Varying an antibody against an EfeO-type cupredoxin-like protein

The target is an EfeO-type cupredoxin-like domain-containing protein from Burkholderiaceae: MSRLSPVRRFAQAGACGICALALMAFAGRAAAGDHVVTIAQMRFSPPTVKVHRGERIVWVNQDLVAHTVSAQAKTFDSGSIAPGASWRYVANTPGSYSYQCLFHPAMRGTLIVEPKP

The starting binder is an antibody Fv: VH: QVQLVESGGGVVRPGRSLRLSCAASGFTLSDHGMNWVRQAPGKGLEWVAYISLFSIVKYYRDSVKGRFTISRDDSKNTLYLQMNSLRTEDTAVYYCARVRDPGDNSPHPSISMDVWGLGTTVTVSS VL: DIVMTQSPLSLSVTPGEPASISCRSSQSLQDGFGVSYLDWYLQKPGHSPQLLIYLASNRFSGVPDRFSGSGSGTEYTLKISRVEAEDVGVYYCMQYASASITFGQGTKLEIK

Predicted starting complex, target first:
């Protein structure tokens, strides 16, 4: 299931910018141990990210407009993420969280936080 | 202590290349976006290039696009600027600057530059 | 590019008196929630720049509370309530509301 760090298309862990139709693979952990979500073309990639409690997720805004990462249950909110900026989140509470960009409500993603193995 | 130190500046003729390095100490470079900012003699600050976490985003001022390349090696805690096809108008002191990290879970991330290097001088002259 | 215009370009102040520096942008620096992508930096003589204010009004850690930032839209102001000798240098506003970061031309602050 996990395949690539979702961000590192040319980097050492790789990136996935071209393979929109590729099979979902295991999320590869980057060398730094972060789970990466790229905000590009008005989408969160990957659209679903699964982590264990205590792990870090980083959203990197590759679009030329601001976005947010805002959970519908209000459990997390990045506020405004400027073009090129990144927001880091440590996921401490197990659960399944739908989130969206508040500027662009059709942009949605899912964060799944599992207990530690 | 948190510090950034640039190196690789020098005097070169137009059309030549230089590679600047920025060594980070006292913090983990991979947690921060990074910028290059330059200042021509007697002039104001001019942004040159930006690189995000994981090198996903790279922005360049228009006058350097296609000639300059920003890169990072987080395993060596070092930022680079490869400068090709140098012109006299590239003459400046070059600073690397660290993007402020507000900490995990903190809202409203920015690209504000909270730590600046000492600068390295690039002179491009005939 | 968003053009940043500072006023005044030079300022001479008696110690203990207030100072005000303005920065105008060619287009709004705010997003849809009113967050302003505007910083203020100080470059003391012979030194690298240092961050004073981020996101228009947030004082960076260690910056004295005599410094304050305000503004919205296209107009922003840095105020120093009581100028001290250590405040001498060139002040720059910087915007990052777009993929092309730009600075103002700078305002040189001197002591009378």
């Amino acid at each position: 299931m996990s395949r690539l760090s979702p961000v590192r298309r040319f980097a050492q862990a790789g990136a996935c910018g071209i393979c929109a139709l590729a099979l979902m693979a295991f999320a590869g952990r980057a060398a730094a141990g972060d789970h990466v979500v790229t905000i590009a073309q008005m989408r969160f990639s990957p659209p679903t990210v699964k982590v264990h409690r205590g792990e870090r997720i980083v959203w990197v805004n590759q679009d030329l407009v601001a976005h947010t990462v805002s959970a519908q249950a209000k459990t997390f909110d990045s506020g405004s993420i400027a073009p090129g900026a990144s927001w880091r989140y440590v996921a401490n509470t197990p659960g399944s969280y739908s989130y969206q960009c508040l500027f662009h409500p059709a942009m949605r993603g899912t964060l799944i936080v599992e207990p530690k193995p | 202590q948190v510090q950034l130190v640039e190196s690789g500046g020098g005097v070169v003729r137009p059309g030549r290349s230089l590679r600047l390095s920025c060594a980070a100490s006292g913090f983990t470079l991979s947690d921060h976006g990074m910028n290059w900012v330059r200042q021509a003699p007697g002039k104001g600050l001019e942004w040159v290039a930006y690189i995000s976490l994981f090198s996903i985003v790279k922005y360049y001022r228009d006058s350097v696009k296609g000639r300059f390349t920003i890169s990072r090696d987080d395993s060596k805690n070092t930022l680079y600027l490869q400068m090709n096809s140098l012109r006299t108008e590239d003459t400046a002191v070059y600073y690397c600057a660290r993007v402020r990290d507000p900490g995990d879970n903190s809202p409203h991330p920015s690209i504000s530059m909270d730590v600046w290097g000492l600068g390295t001088t690039v002179t491009v002259s005939s | 590019d968003i053009v940043m215009t500072q006023s005044p370009l030079s300022l001479s102040v008696t110690p203990g008196e207030p100072a005000s520096i303005s920065c105008r942008s060619s287009q709004s620096l705010q997003d849809g929630f009113g967050v302003s992508y505007l910083d203020w930096y100080l470059q003391k003589p012979g030194h690298s720049p240092q961050l004073l204010i981020y996101l228009a009004s947030n004082r960076f850690s260690g910056v004295p509370d005599r410094f304050s930032g305000s503004g919205s839209g296209t107009e922003y102001t840095l105020k120093i309530s009581r100028v001290e000798a250590e405040d001498v240098g060139v002040y720059y506003c910087m915007q990052y509301a777009s993929a092309s970061i730009t600075f103002g031309q700078g305002t040189k602050l001197e002591i009378k």

Numbering runs sequentially along each chain. Binder residues are marked heavy or light, and unmarked residues belong to the target.

The site centers on S78 to V90, a stretch offering exposed backbone and small side chains. Beside it lie a hydrophobic patch (V36, V58, V60) and the positive pair R56 and R88. All structures and outcomes here are computed predictions, not measurements. Each step is compared with the reference, the best design so far.

Q: Heavy P109 rests against I81, S86 and W87. What does P to L at position 109 do?

A: The ranking hardly moves, and the reference stays. Leucine keeps those neighbors and adds backbone hydrogen bonds with S80 and A82, without evident benefit.

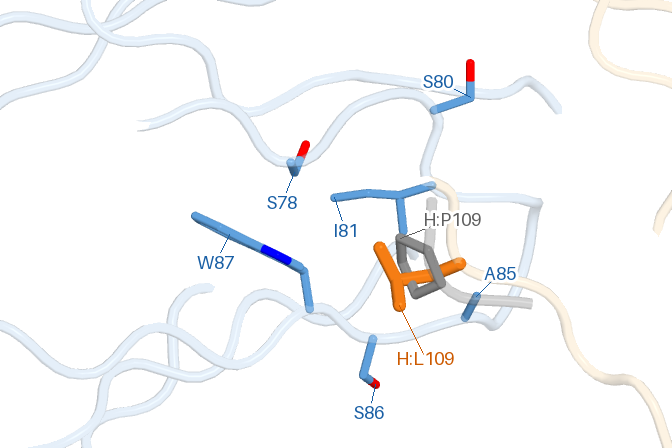
Heavy P to L at position 109 near I81, S86 and W87, with the old side chain gray, the new one orange and the target blue. Here and below, any dashes link polar atoms that lie close in one sampled model; the text follows the consensus of the predictions, so the two can differ.

Q: Heavy I56 touches V7, V60 and Q62. How does I to R at position 56 fare?

A: It ranks far worse and is dropped. The model cannot place the binder reliably, but a long, charged side chain probably suits these valines poorly.

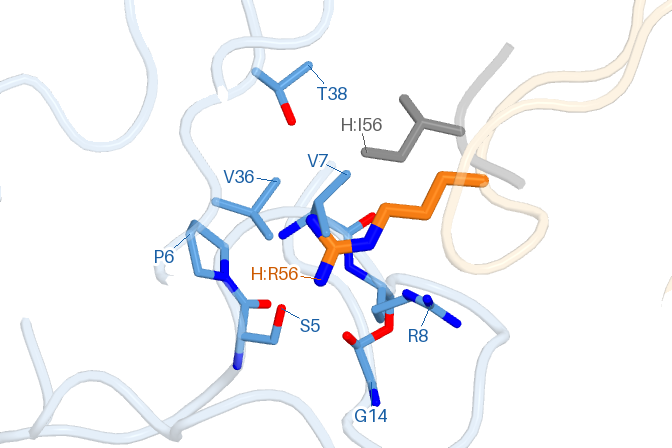
Heavy I to R at position 56, overlaid on the earlier pose near V7, R8 and V36.

Q: Heavy V57 lies against Q62 and G84, while heavy P107 grazes D77, S78, G79 and W87. What follows from V to R at position 57 with P to S at position 107?

A: Predicted affinity decreases sharply, and neither mutation is kept. No trustworthy pose emerges. Arginine may crowd the site, or losing proline may loosen the loop.

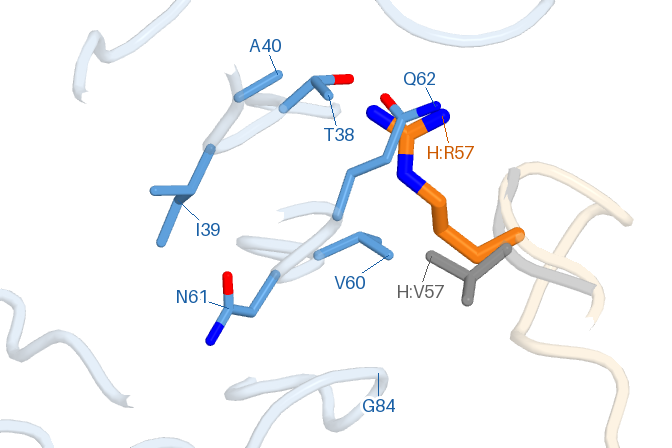
Heavy V to R at position 57, overlaid on the earlier pose near V60, Q62 and G84.

Q: Heavy F54 contacts V7, D34, V36 and V58, heavy D101 forms a salt bridge with R88, and heavy S110 brushes A85. What about F to V at position 54, D to A at 101 and S to D at 110?

A: The variant ranks about level, so the reference stands. Heavy V54 retains only V36, heavy A101 scarcely reaches R88, and heavy D110 has no lasting contact. The aromatic ring and this salt bridge seem dispensable, though effects could cancel.

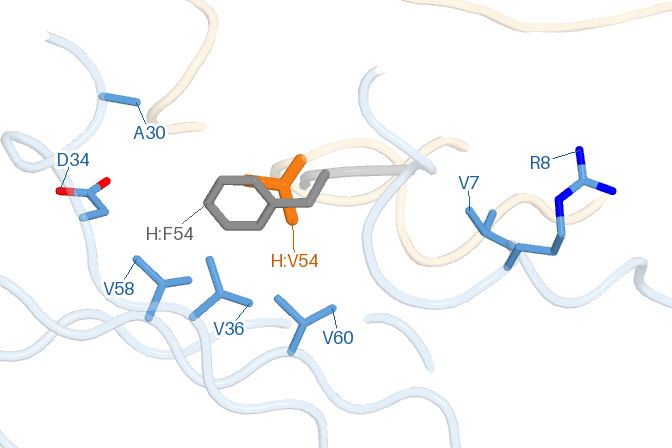
Heavy F to V at position 54 beside D34, V36 and V58.

Q: Heavy Y50 hydrogen-bonds to the G84 backbone, and heavy V57 meets Q62 and G84. What happens with Y to R at position 50 and V to P at 57?

A: The pair underperforms in silico and is set aside. The binder shifts: heavy R50 bonds to the P83 backbone, heavy P57 keeps only Q62, and heavy D31 loses its salt bridge with R56. New hydrogen bonds elsewhere apparently fail to compensate.

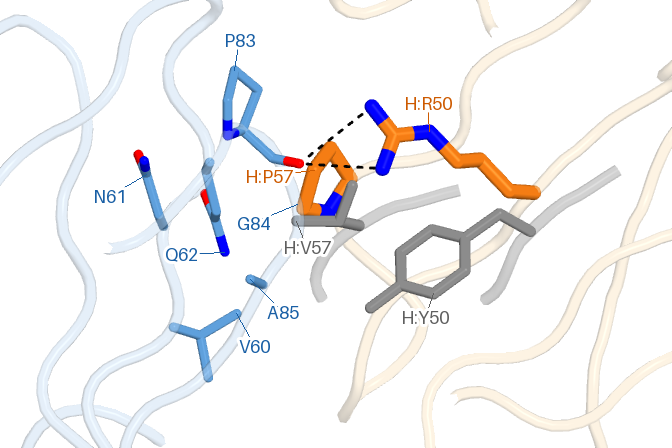
Heavy Y to R at position 50 and V to P at 57, near Q62, P83 and G84.

Q: Heavy H108 touches G79 and bonds to the backbone of S78 and S80. Heavy F54 covers the valine patch, and heavy V57 meets Q62 and G84. What comes of F to V at position 54, V to Q at 57 and H to L at 108?

A: The calculation strongly disfavors the set, leaving the reference in place. In a shifted pose, heavy V54 only skims the patch, heavy Q57 loses G84, and heavy L108 loses the S80 bond. Since heavy V54 is tolerated in an earlier combination, the other mutations are likelier causes.

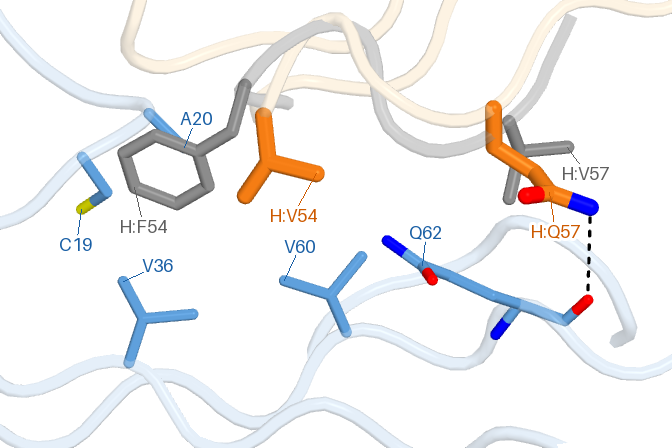
Heavy F to V at position 54 and V to Q at 57 near V36, V60 and Q62, with the old binder overlaid on the new pose.

Q: Heavy D31 pairs with R56 and bonds to R88 through its backbone, while light Y37 touches A82. How do D to W at heavy position 31 and Y to F at light position 37 fare?

A: They outperform the reference in silico and are carried forward. Heavy W31 lies against both arginines, and light F37 reaches A66 and S80 as well as A82. Shedding the hydroxyl may let the ring settle among these small residues, though neither mutation is tested alone.

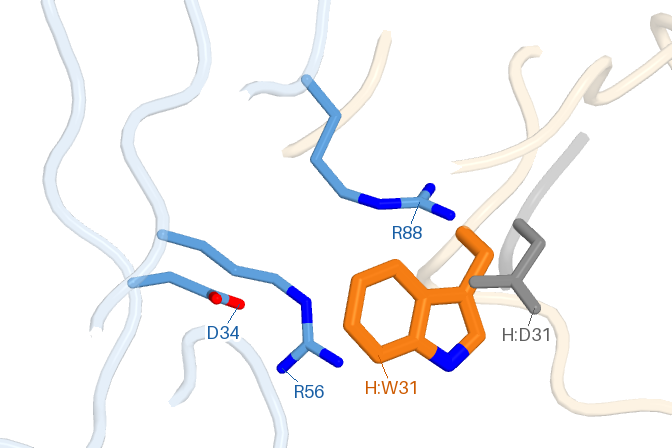
Heavy D to W at position 31 beside D34, R56 and R88.

Q: Heavy G103 grazes R88, heavy N105 bonds to the backbone of R88 and V90, and heavy H108 to that of S78 and S80. What do G to Q at position 103, N to V at 105 and H to L at 108 do?

A: This variant is far less likely to bind, by the model, and is discarded. Heavy Q103 bonds to W87 and R88, but heavy V105 and heavy L108 disengage, and heavy D104 loses its salt bridges. The loop appears to depend on its polar anchors.

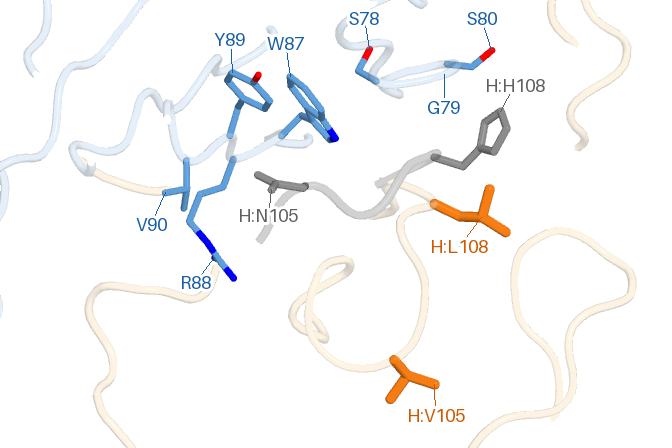
Heavy N to V at position 105 and H to L at 108, near S78, S80, R88 and V90.

Q: Light S98 just reaches P83. What does S to N at position 98 change?

A: Predicted affinity holds about steady, and serine stays. Asparagine only brushes L64 and P83, probably too lightly to matter.

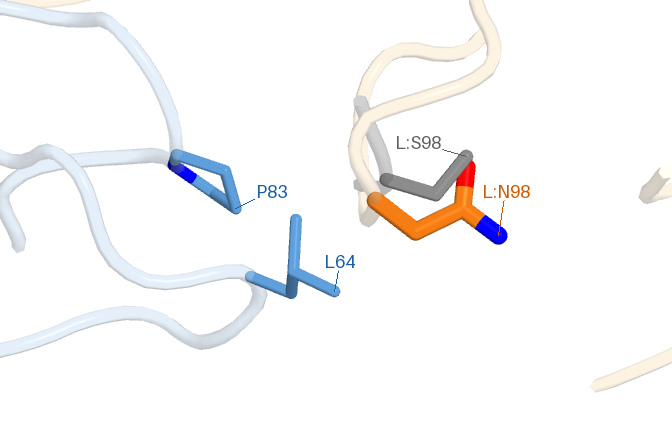
Light S to N at position 98 near L64 and P83.

Q: Heavy N105 sits along R88, Y89 and V90, and heavy P109 against I81, S86 and W87. What about N to W at position 105 with P to M at 109?

A: The pair ranks worse and is not kept. Heavy M109 makes the same contacts as the earlier leucine. Heavy W105 touches Y89 and V90 but loses the hydrogen bond to the V90 backbone, the likelier cost.

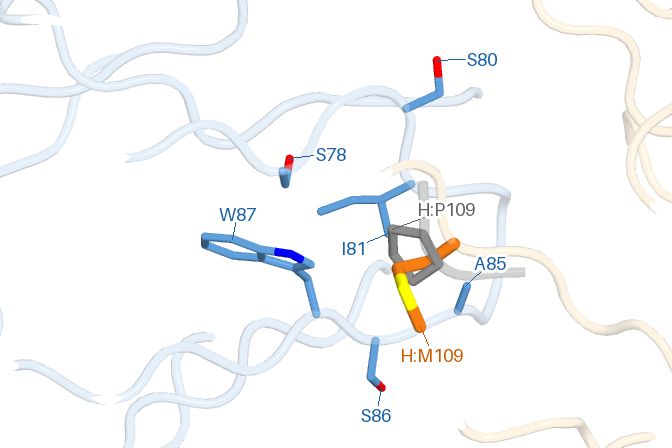
Heavy P to M at position 109 among I81, S86 and W87.

Q: Heavy G103 skims R88, and heavy P109 meets I81, S86 and W87. What results from G to D at position 103 and P to T at 109?

A: Predicted affinity decreases, so the reference remains. Heavy D103 finds no stable partner. Heavy T109 bonds to the S80 backbone and keeps W87 but loses I81 and S86. Reduced packing or lost glycine flexibility could be responsible.

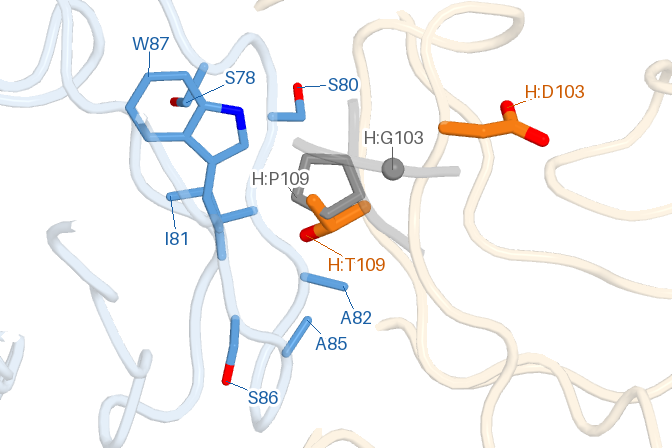
Heavy G to D at position 103 and P to T at 109, with S80, I81 and W87.

Q: Heavy L29 has no lasting target contact, heavy W31 leans on R56 and R88, and light F33 touches L102 and F103. What happens with L to F at heavy position 29, W to D at heavy 31 and F to L at light 33?

A: The calculation favors the trio, which becomes the reference. Heavy D31 forms salt bridges with both arginines, while heavy D104 releases R56. Light L33 contacts G79 and F103, and heavy F29 stays off the target. Charge pairing may help, but tryptophan also belongs to an improved variant, so the credit is unclear.

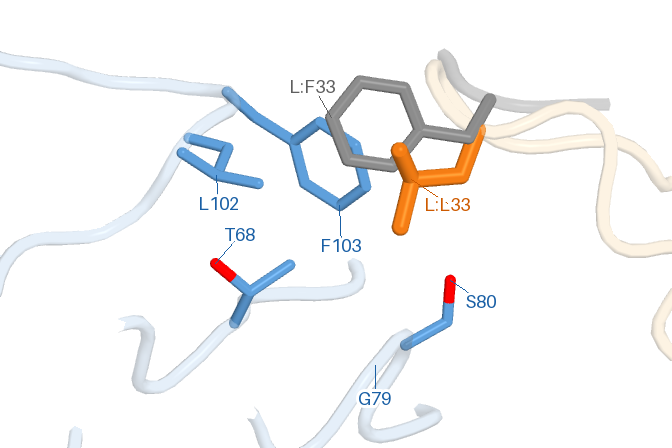
Light F to L at position 33 near G79, L102 and F103.

Q: Heavy D104 pairs with R88 and touches V90, heavy P109 meets I81, S86 and W87, and light L33 contacts G79 and F103. How do D to Y at heavy position 104, P to M at heavy 109 and L to Q at light 33 fare?

A: They perform about equally to the reference in silico and are not adopted. Heavy Y104 hydrogen-bonds to both arginines, heavy M109 adds backbone bonds, and light Q33 bonds to S80. These gains may be offset by lost salt bridges, including that between heavy D31 and R56.

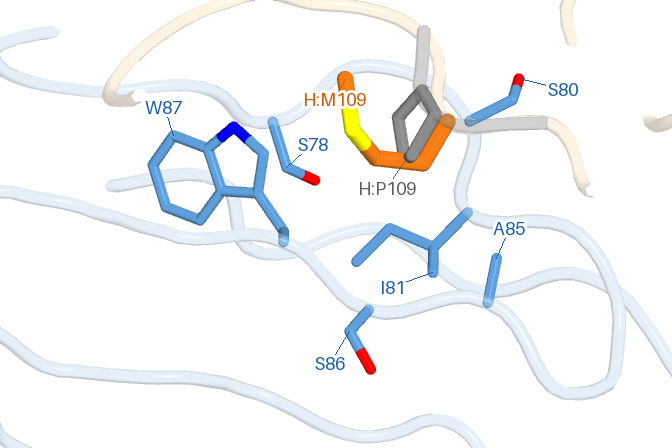
Heavy P to M at position 109 beside S80, I81 and W87.

Q: Light S98 still grazes P83. What does S to N at position 98 do in this reference?

A: The ranking is again essentially unchanged, and serine remains. The same faint contacts with L64 and P83 suggest a peripheral position.

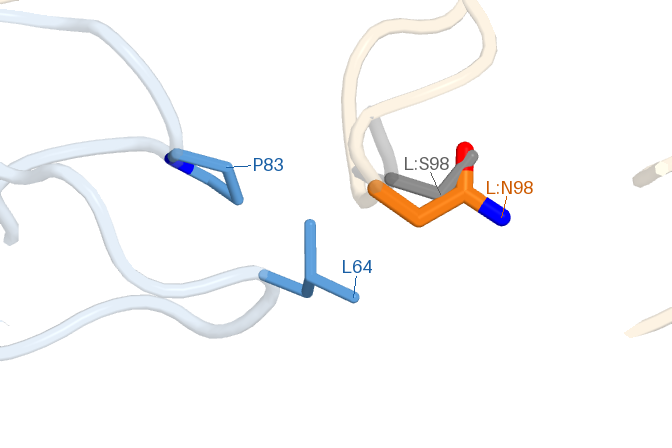
Light S to N at position 98 near L64 and P83, with the old binder overlaid on the new pose.

Q: Heavy I111 rests on A85. What does I to L at position 111 do?

A: Predicted affinity increases, and the mutation is kept. Leucine also touches only A85, so the contacts do not explain the gain. Its different branching may fit the loop more comfortably.

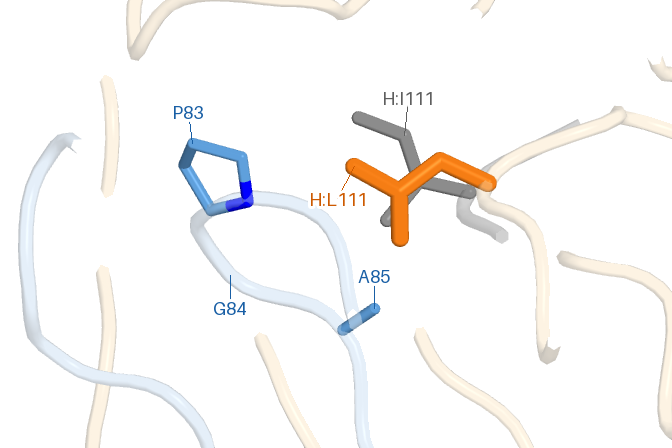
Heavy I to L at position 111 near P83, G84 and A85.

The best design carries heavy F29, heavy L111, light L33 and light F37, and ranks far better than the start, with a confidently predicted interface: VH: QVQLVESGGGVVRPGRSLRLSCAASGFTFSDHGMNWVRQAPGKGLEWVAYISLFSIVKYYRDSVKGRFTISRDDSKNTLYLQMNSLRTEDTAVYYCARVRDPGDNSPHPSLSMDVWGLGTTVTVSS VL: DIVMTQSPLSLSVTPGEPASISCRSSQSLQDGLGVSFLDWYLQKPGHSPQLLIYLASNRFSGVPDRFSGSGSGTEYTLKISRVEAEDVGVYYCMQYASASITFGQGTKLEIK

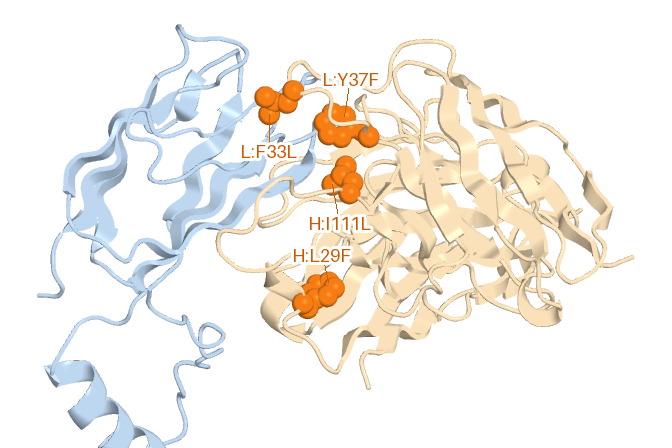
The final complex, with the target pale blue, the binder pale orange and side chains that differ from the start as orange spheres.

The predictions favor a binder that follows the target's exposed backbone with hydrogen-bonding side chains: heavy Y50 and heavy Y59 at G84, heavy N105 at V90 and heavy H108 at S80. Acidic residues at heavy 31, 101 and 104 face the arginines, although each can be replaced in some combination.

Nonpolar side chains supply the packing: heavy I56 and heavy V57 near Q62, proline or leucine at heavy 109, and leucine at heavy 111, the only gain isolated to a single mutation. Light L33 and light F37 are favored within combinations.

The clearest thing to avoid is arginine at heavy 56. Combinations that replace heavy Y50, heavy V57, heavy G103, heavy N105 or heavy H108 also rank worse, though the blame is shared. Added contacts alone do not ensure higher predicted affinity.